The target, flagellar protein FliJ from Rhodospirillales: MSGLDQLLRLQKWNLDEKRRQAADLEGLIQRLQGDVARLDAEVAREIEAARNDLQAARVLPPYRAVMASRRERLEQSIADVTIELDRVREEIAETFSDIKKTEQAIQLRQERRRQELARREQIVADEMGLEQHRRNRGKMDS

The starting binder, a nanobody: DVQLQESGGGLVQAGGSLRLSCAASGSDGSIEYAGWWRQAPGKEREFVARIILGSSTRLADSVKGRFTISIDSAENTLALQMNRLKPEDTAVYYCFAYVGGQYWGQGTQVTVSS

Backbone model:
């Protein structure tokens, strides 16, 4: 196995690994976003309940302050994980570009080998034809 | 019903080391995103370090080269190794973790004396 073939296999394995990492990060973002939605739904229910319950209405302001803080931390987490996902996507693009360059190098090597084989076959054919010509001329002279 | 329990805080001389731990109990899942924040007296909470999916780490500039964050997946435990501690590292350290939801610990005191 040539060094280019080994490099290509490593590059493809690295690409697959980074694609899995990106999918995992995407899944984490989706779960965090779902948690924001669930938190918003809970807060909406507690606001509605407070319309009919004085005890619930009394504790609503400090409850909302706590939930706003939780929401902010979830949004910060989403932003932080999104930055990491963007970084992995850039690495995927770089690895894909490197794979294409390596594939082109392999293709050029294969084309050069085909051209060299064709050149060798032509040389052999020319030598066989020249030898045949010499033998035929020698038989006529003799 | 996930609970985060911090441990490993305490008093240490400047230049010393501490290892903080944060154990996640009550969850079947792995810690997917976790980290540490700290709050010094009279200051706002500030970011220290976080780790995503067990490997992607980021540390605050003030602790780069001195602190290391890791997850022990077998014990589902977040760790913060703190080396070359300085008096300005004195704070209450809070862990957070995403494990089927986002949770916070109650904090552990770290005091660095000169």
């Amino acid at each position: 196995m040539s060094g280019l073939d080994q490099l290509l296999r490593l590059q493809k394995w690295n690409l697959d690994e980074k694609r899995r990492q990106a999918a995992d990060l995407e899944g984490l973002i989706q779960r965090l976003q779902g948690d924001v939605a669930r938190l918003d739904a809970e807060v909406a229910r507690e606001i509605e309940a407070a319309r009919n319950d004085l005890q619930a209405a009394r504790v609503l302001p400090p409850y909302r302050a706590v939930m706003a803080s939780r929401r902010e931390r979830l949004e910060q987490s989403i932003a932080d994980v999104t930055i990491e996902l963007d970084r992995v996507r850039e690495e995927i693009a770089e690895t894909f570009s490197d794979i294409k360059k390596t594939e082109q190098a392999i293709q050029l090597r294969q084309e050069r080998r085909r051209q060299e084989l064709a050149r060798r076959e032509q040389i052999v054919a020319d030598e066989m034809g020249l030898e045949q010509h010499r033998r035929n001329r020698g038989k006529m002279d003799s | 019903d996930v609970q985060l329990q911090e441990s490993g805080g305490g008093l240490v001389q400047a230049g010393g080391s501490l290892r903080l731990s944060c154990a996640a109990s009550g969850s079947d899942g792995s810690i997917e995103y976790a980290g540490w924040w700290r709050q010094a007296p009279g200051k706002e909470r500030e970011f220290v370090a976080r780790i995503i999916l067990g490997s992607s780490t980021r540390l605050a500039d003030s602790v780069k080269g001195r602190f290391t964050i890791s997850i022990d997946s077998a014990e589902n435990t977040l760790a913060l190794q703190m080396n070359r501690l300085k008096p300005e590292d004195t704070a209450v350290y809070y862990c957070f973790a995403y494990v089927g939801g986002q949770y916070w610990g109650q904090g552990t005191q770290v005091t660095v004396s000169s």

Residues are numbered sequentially along each chain, without an antibody numbering scheme. The site lies on helices of the target. It includes the nonpolar L25, L28, L32, L74, V81 and V88, the acidic D24, D35, D80 and E84, the basic R31, R70 and R73, and the polar Q21 and S77.

All structures and outcomes here are computed, not measured. Each mutant is made from, and compared with, the best binder so far, called the incumbent.

How does Y98K compare with the incumbent in predicted affinity? It falls far short. In CDR3, Y98 lies against the target's L28, R31, L32 and D35, and hydrogen-bonds to D35. Lysine could in principle pair with that aspartate, but the mutant cannot be placed reliably on the target. A flexible, charged chain is probably a poor substitute for a ring beside two leucines.

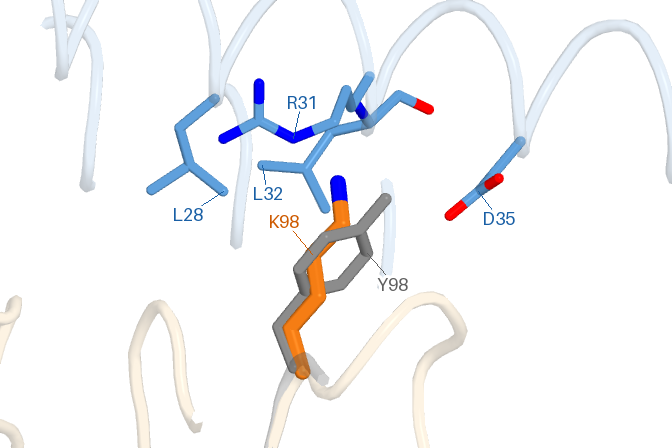
Y98K overlaid on the earlier pose with target L28, R31, L32 and D35, showing the old side chain in gray, the new in orange and the target's residues in blue. The close-ups each come from a single predicted structure, whose polar contacts are dashed; a bond that most other predictions lack is treated as absent in the text.

What would you expect Q102N to do to binding? The prediction is that it weakens it. Q102, in CDR3, touches the target's L74 and hydrogen-bonds to S77. Asparagine keeps the first contact but loses the bond, plausibly because it is one carbon shorter. The binder's L53 also loses touch with target L25.

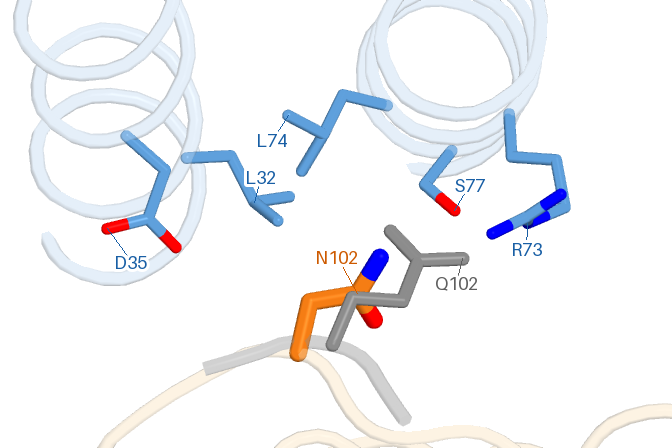
Q102N with target L32, D35, R73, L74 and S77.

If you tried G101L, what outcome would you anticipate? A steep decline in predicted binding. G101, in CDR3, only grazes the target's D35, and with leucine no dependable pose emerges. The loop may need glycine's backbone freedom, or there may be no room for a side chain.

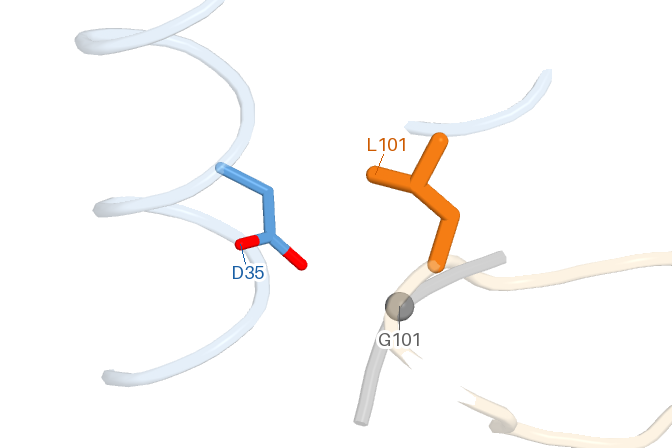
G101L with target D35.

Would Y98P outcompete the incumbent? No, it is predicted to lose heavily, and its placement is uncertain. Proline has neither the reach to cover the target's L28 and L32 nor a hydroxyl for D35, and it may also distort the binder's backbone.

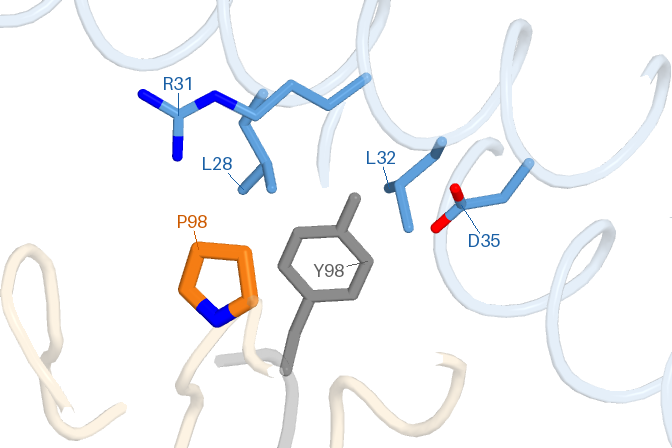
Y98P with target L28, R31, L32 and D35.

Is binding predicted to be better with Y33G? No, far worse. Y33, in CDR1, rests on the target's S77 and V81 and hydrogen-bonds to D80. Glycine removes the side chain that does both jobs, which likely explains why no convincing complex forms in the model.

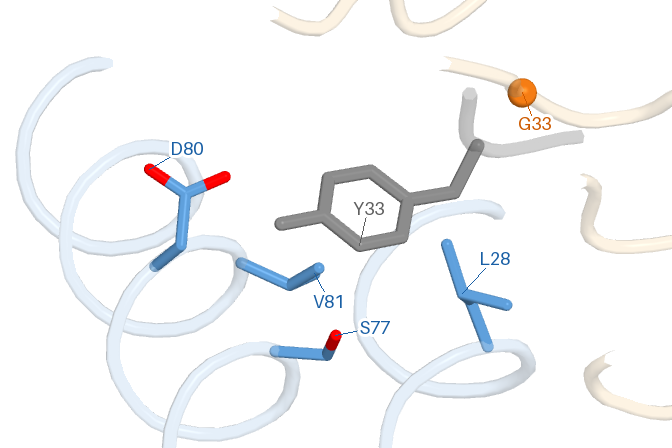
Y33G with target L28, S77, D80 and V81.

How does L53Q measure up in predicted affinity? It matches the incumbent closely. L53, in CDR2, sits against the target's D24 and L25, whereas glutamine finds no lasting partner. Elsewhere, binder I52 trades target V81 for L25, binder Y33 reaches target L28, and binder S55 hydrogen-bonds to target E84, while binder Y98 lets go of target D35. These shifts may cancel out. The incumbent stays.

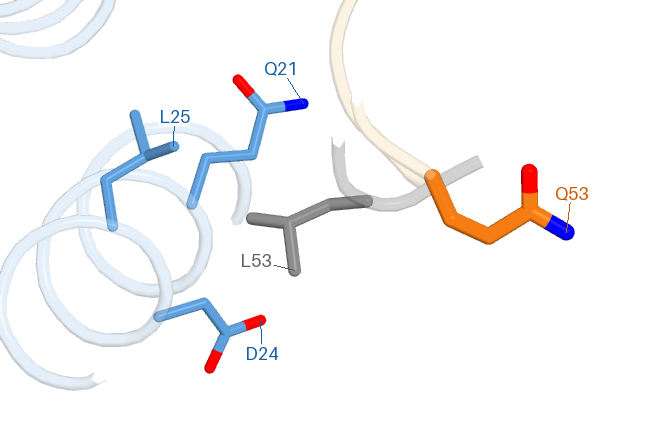
L53Q with target Q21, D24 and L25.

What should D28S do to the strength of binding? Probably nothing, according to the prediction. This CDR1 position has no persistent contact with the target as either aspartate or serine, so its charge seems to matter little. The mutation is not kept.

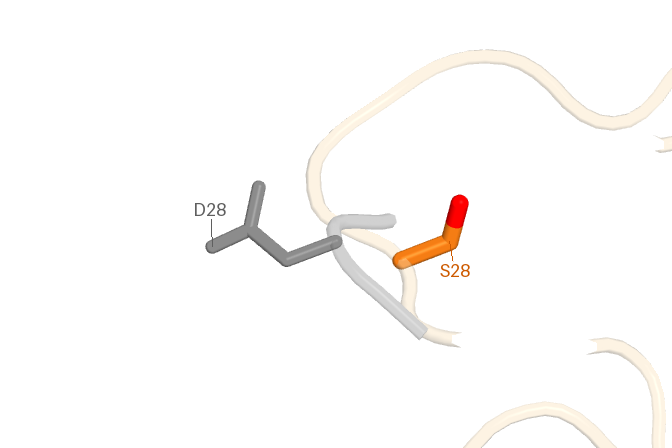
D28S, with the old binder overlaid on the new pose and no target residue near enough to draw.

What outcome would you anticipate from Y33V? A decline in predicted binding. Valine touches the target's L28, but gives up tyrosine's contacts with S77 and V81 and its hydrogen bond to D80. A short nonpolar side chain apparently replaces only part of what the ring and hydroxyl provide.

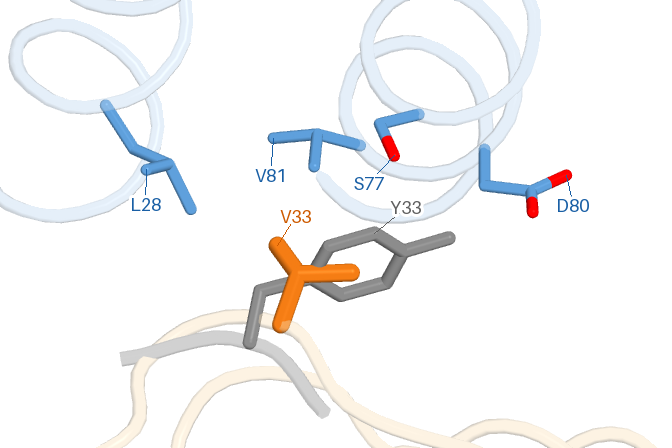
Y33V with target L28, S77, D80 and V81.

Would Y33S beat the incumbent for the target? No, it is expected to lose by a wide margin, with no trustworthy pose. Serine retains a hydroxyl, but holds it close to the backbone. It is probably too short to reach the target's D80 or fill the space over S77 and V81.

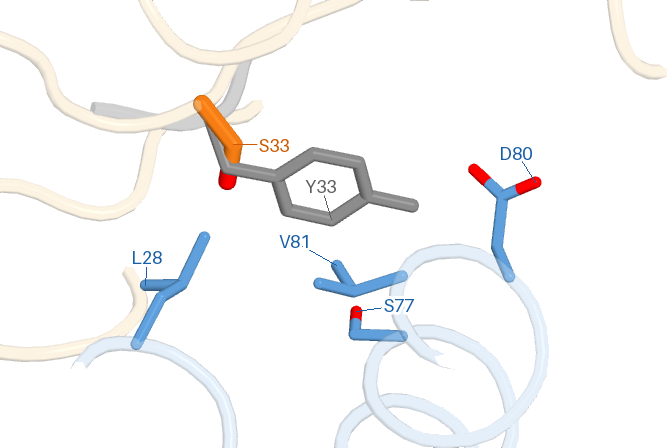
Y33S overlaid on the earlier pose with target L28, S77, D80 and V81.

Does the modelled binder hold the target better with L53Y? No, worse. Leucine's contacts with the target's D24 and L25 disappear, and tyrosine settles on nothing. The binder's Y33, W37 and I52 pick up target L28, Q76 and L25, respectively. Glutamine also loses the leucine's contacts without this cost, so the ring's bulk may be the problem, though the contacts do not settle it.

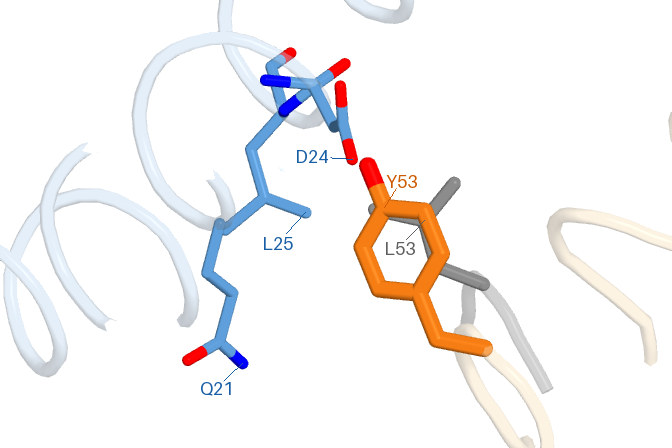
L53Y with target Q21, D24 and L25.

How does E32N compare in predicted affinity? It outperforms the incumbent and takes its place. In CDR1, E32 touches the target's L28 and forms a salt bridge with R31. Asparagine keeps L28 and hydrogen-bonds to R31 instead. Further off, the binder's W37 and F96 now meet target R73, and binder I52 meets target D80. The binder's framework R45 also no longer sits near the like-charged target R73. The benefit may come from this resettling, which could outweigh the lost salt bridge.

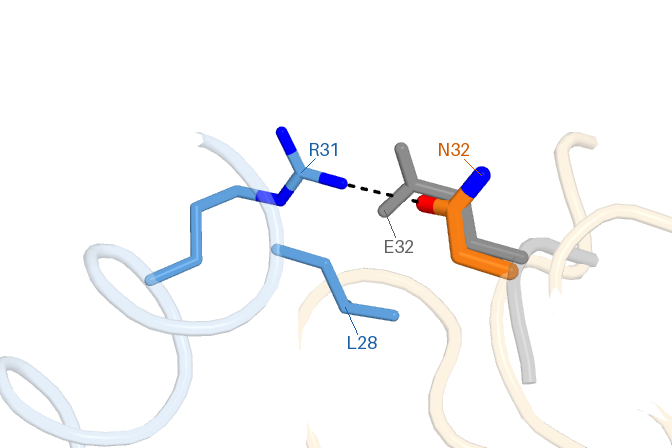
E32N with target L28 and R31.

What would you expect Y33S to do now that E32N is in place? It is predicted to weaken binding sharply. The incumbent's Y33 covers the target's S77, D80 and V81 and hydrogen-bonds to D80. With serine, the pose is again unresolved, so the neighbouring mutation does not seem to relieve the need for a large side chain.

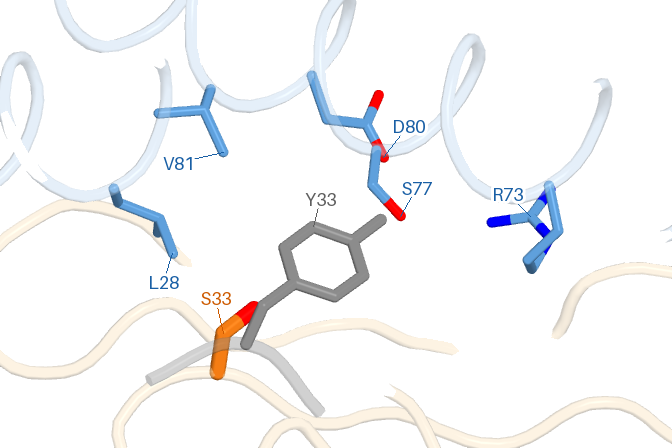
Y33S overlaid on the earlier pose with target L28, R73, S77, D80 and V81.

If you tried Y98W, what would you anticipate? A large decline in predicted binding, with no reliable placement. The incumbent's Y98 lies along the target's L28, R31, L32 and D35, hydrogen-bonding to both D35 and the backbone of R31. Tryptophan is aromatic too, but bulkier and without the hydroxyl. Together with lysine and proline, it suggests that this spot suits tyrosine's particular shape and polar tip.

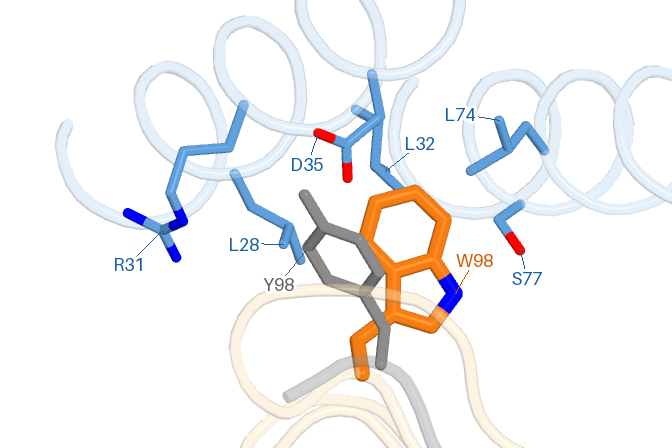
Y98W overlaid on the earlier pose with target L28, R31, L32, D35, L74 and S77.

Would S56Y outcompete the incumbent? Yes, the prediction says it would, and it becomes the incumbent, with E32N retained. S56, in CDR2, touches and hydrogen-bonds to the target's E84. Tyrosine gives up that bond but spreads across target L25, E84 and V88 and hydrogen-bonds to Q21. The binder's R50 gains a salt bridge and close contact with target E84, while binder Y33 leaves target V81. The ring probably helps by covering nonpolar surface that serine cannot reach.

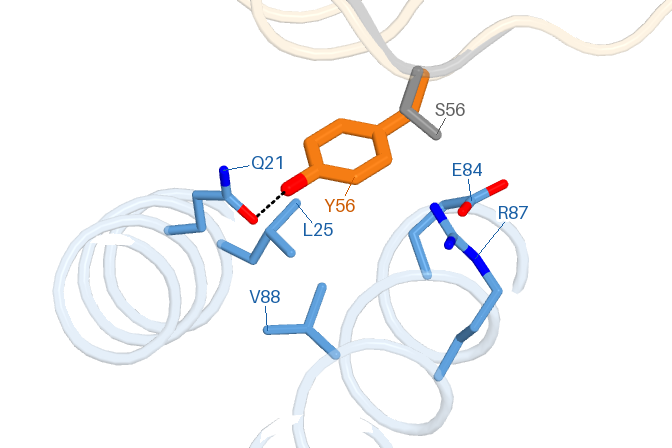
S56Y with target Q21, L25, E84, R87 and V88.

Is binding predicted to improve with Y33H? No, it gets worse. Y33 now rests on the target's S77 and D80 and hydrogen-bonds to R73 and D80. Histidine keeps most of this, but exchanges the bond to R73 for one to S77. The binder's W37 and F96 also lose target R73. Binder Q102 swaps its bond to the backbone of target R70 for bonds to S77 and the R73 backbone, and binder R50 settles against target D80. The smaller ring may leave the R73 side chain less well held.

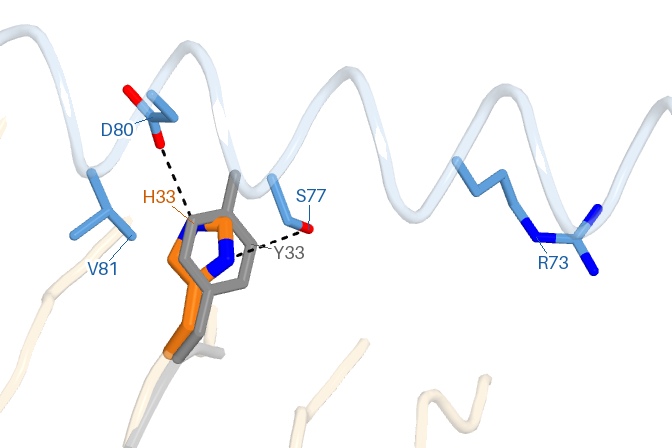
Y33H with target R73, S77, D80 and V81.

The best design overall is E32N+S56Y, which has a confidently modelled interface and is predicted to bind far better than the start.

Its sequence: DVQLQESGGGLVQAGGSLRLSCAASGSDGSINYAGWWRQAPGKEREFVARIILGSYTRLADSVKGRFTISIDSAENTLALQMNRLKPEDTAVYYCFAYVGGQYWGQGTQVTVSS

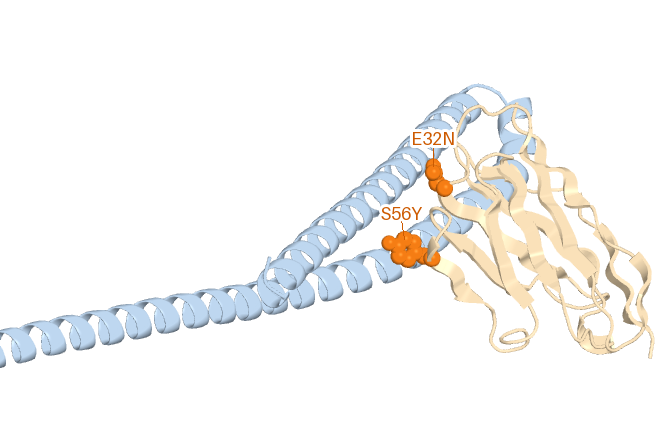
The final complex, with the target in pale blue, the binder in pale orange and the side chains that differ from the start as orange spheres.

For this target, the predictions favor tyrosines that combine broad packing with a hydrogen bond. Binder Y98 covers target L28 and L32 and bonds to D35. Binder Y33 lies on target S77 and D80 and bonds to R73 and D80. Binder Y56 covers target L25, E84 and V88 and bonds to Q21.

Around these, the predictions prefer asparagine to glutamate at binder position 32, the longer glutamine to asparagine at 102, and glycine to leucine at 101. Binder position 53 accepts leucine or glutamine, and 28 accepts aspartate or serine. In the final model, binder R50 pairs with target D80 and E84, binder R58 with target D80, and binder W37 and F96 lie against target R73, although no mutant tests these positions.

The changes to avoid, by the same predictions, are a smaller side chain at binder position 33, a tyrosine at 53, and lysine, proline or even tryptophan at 98.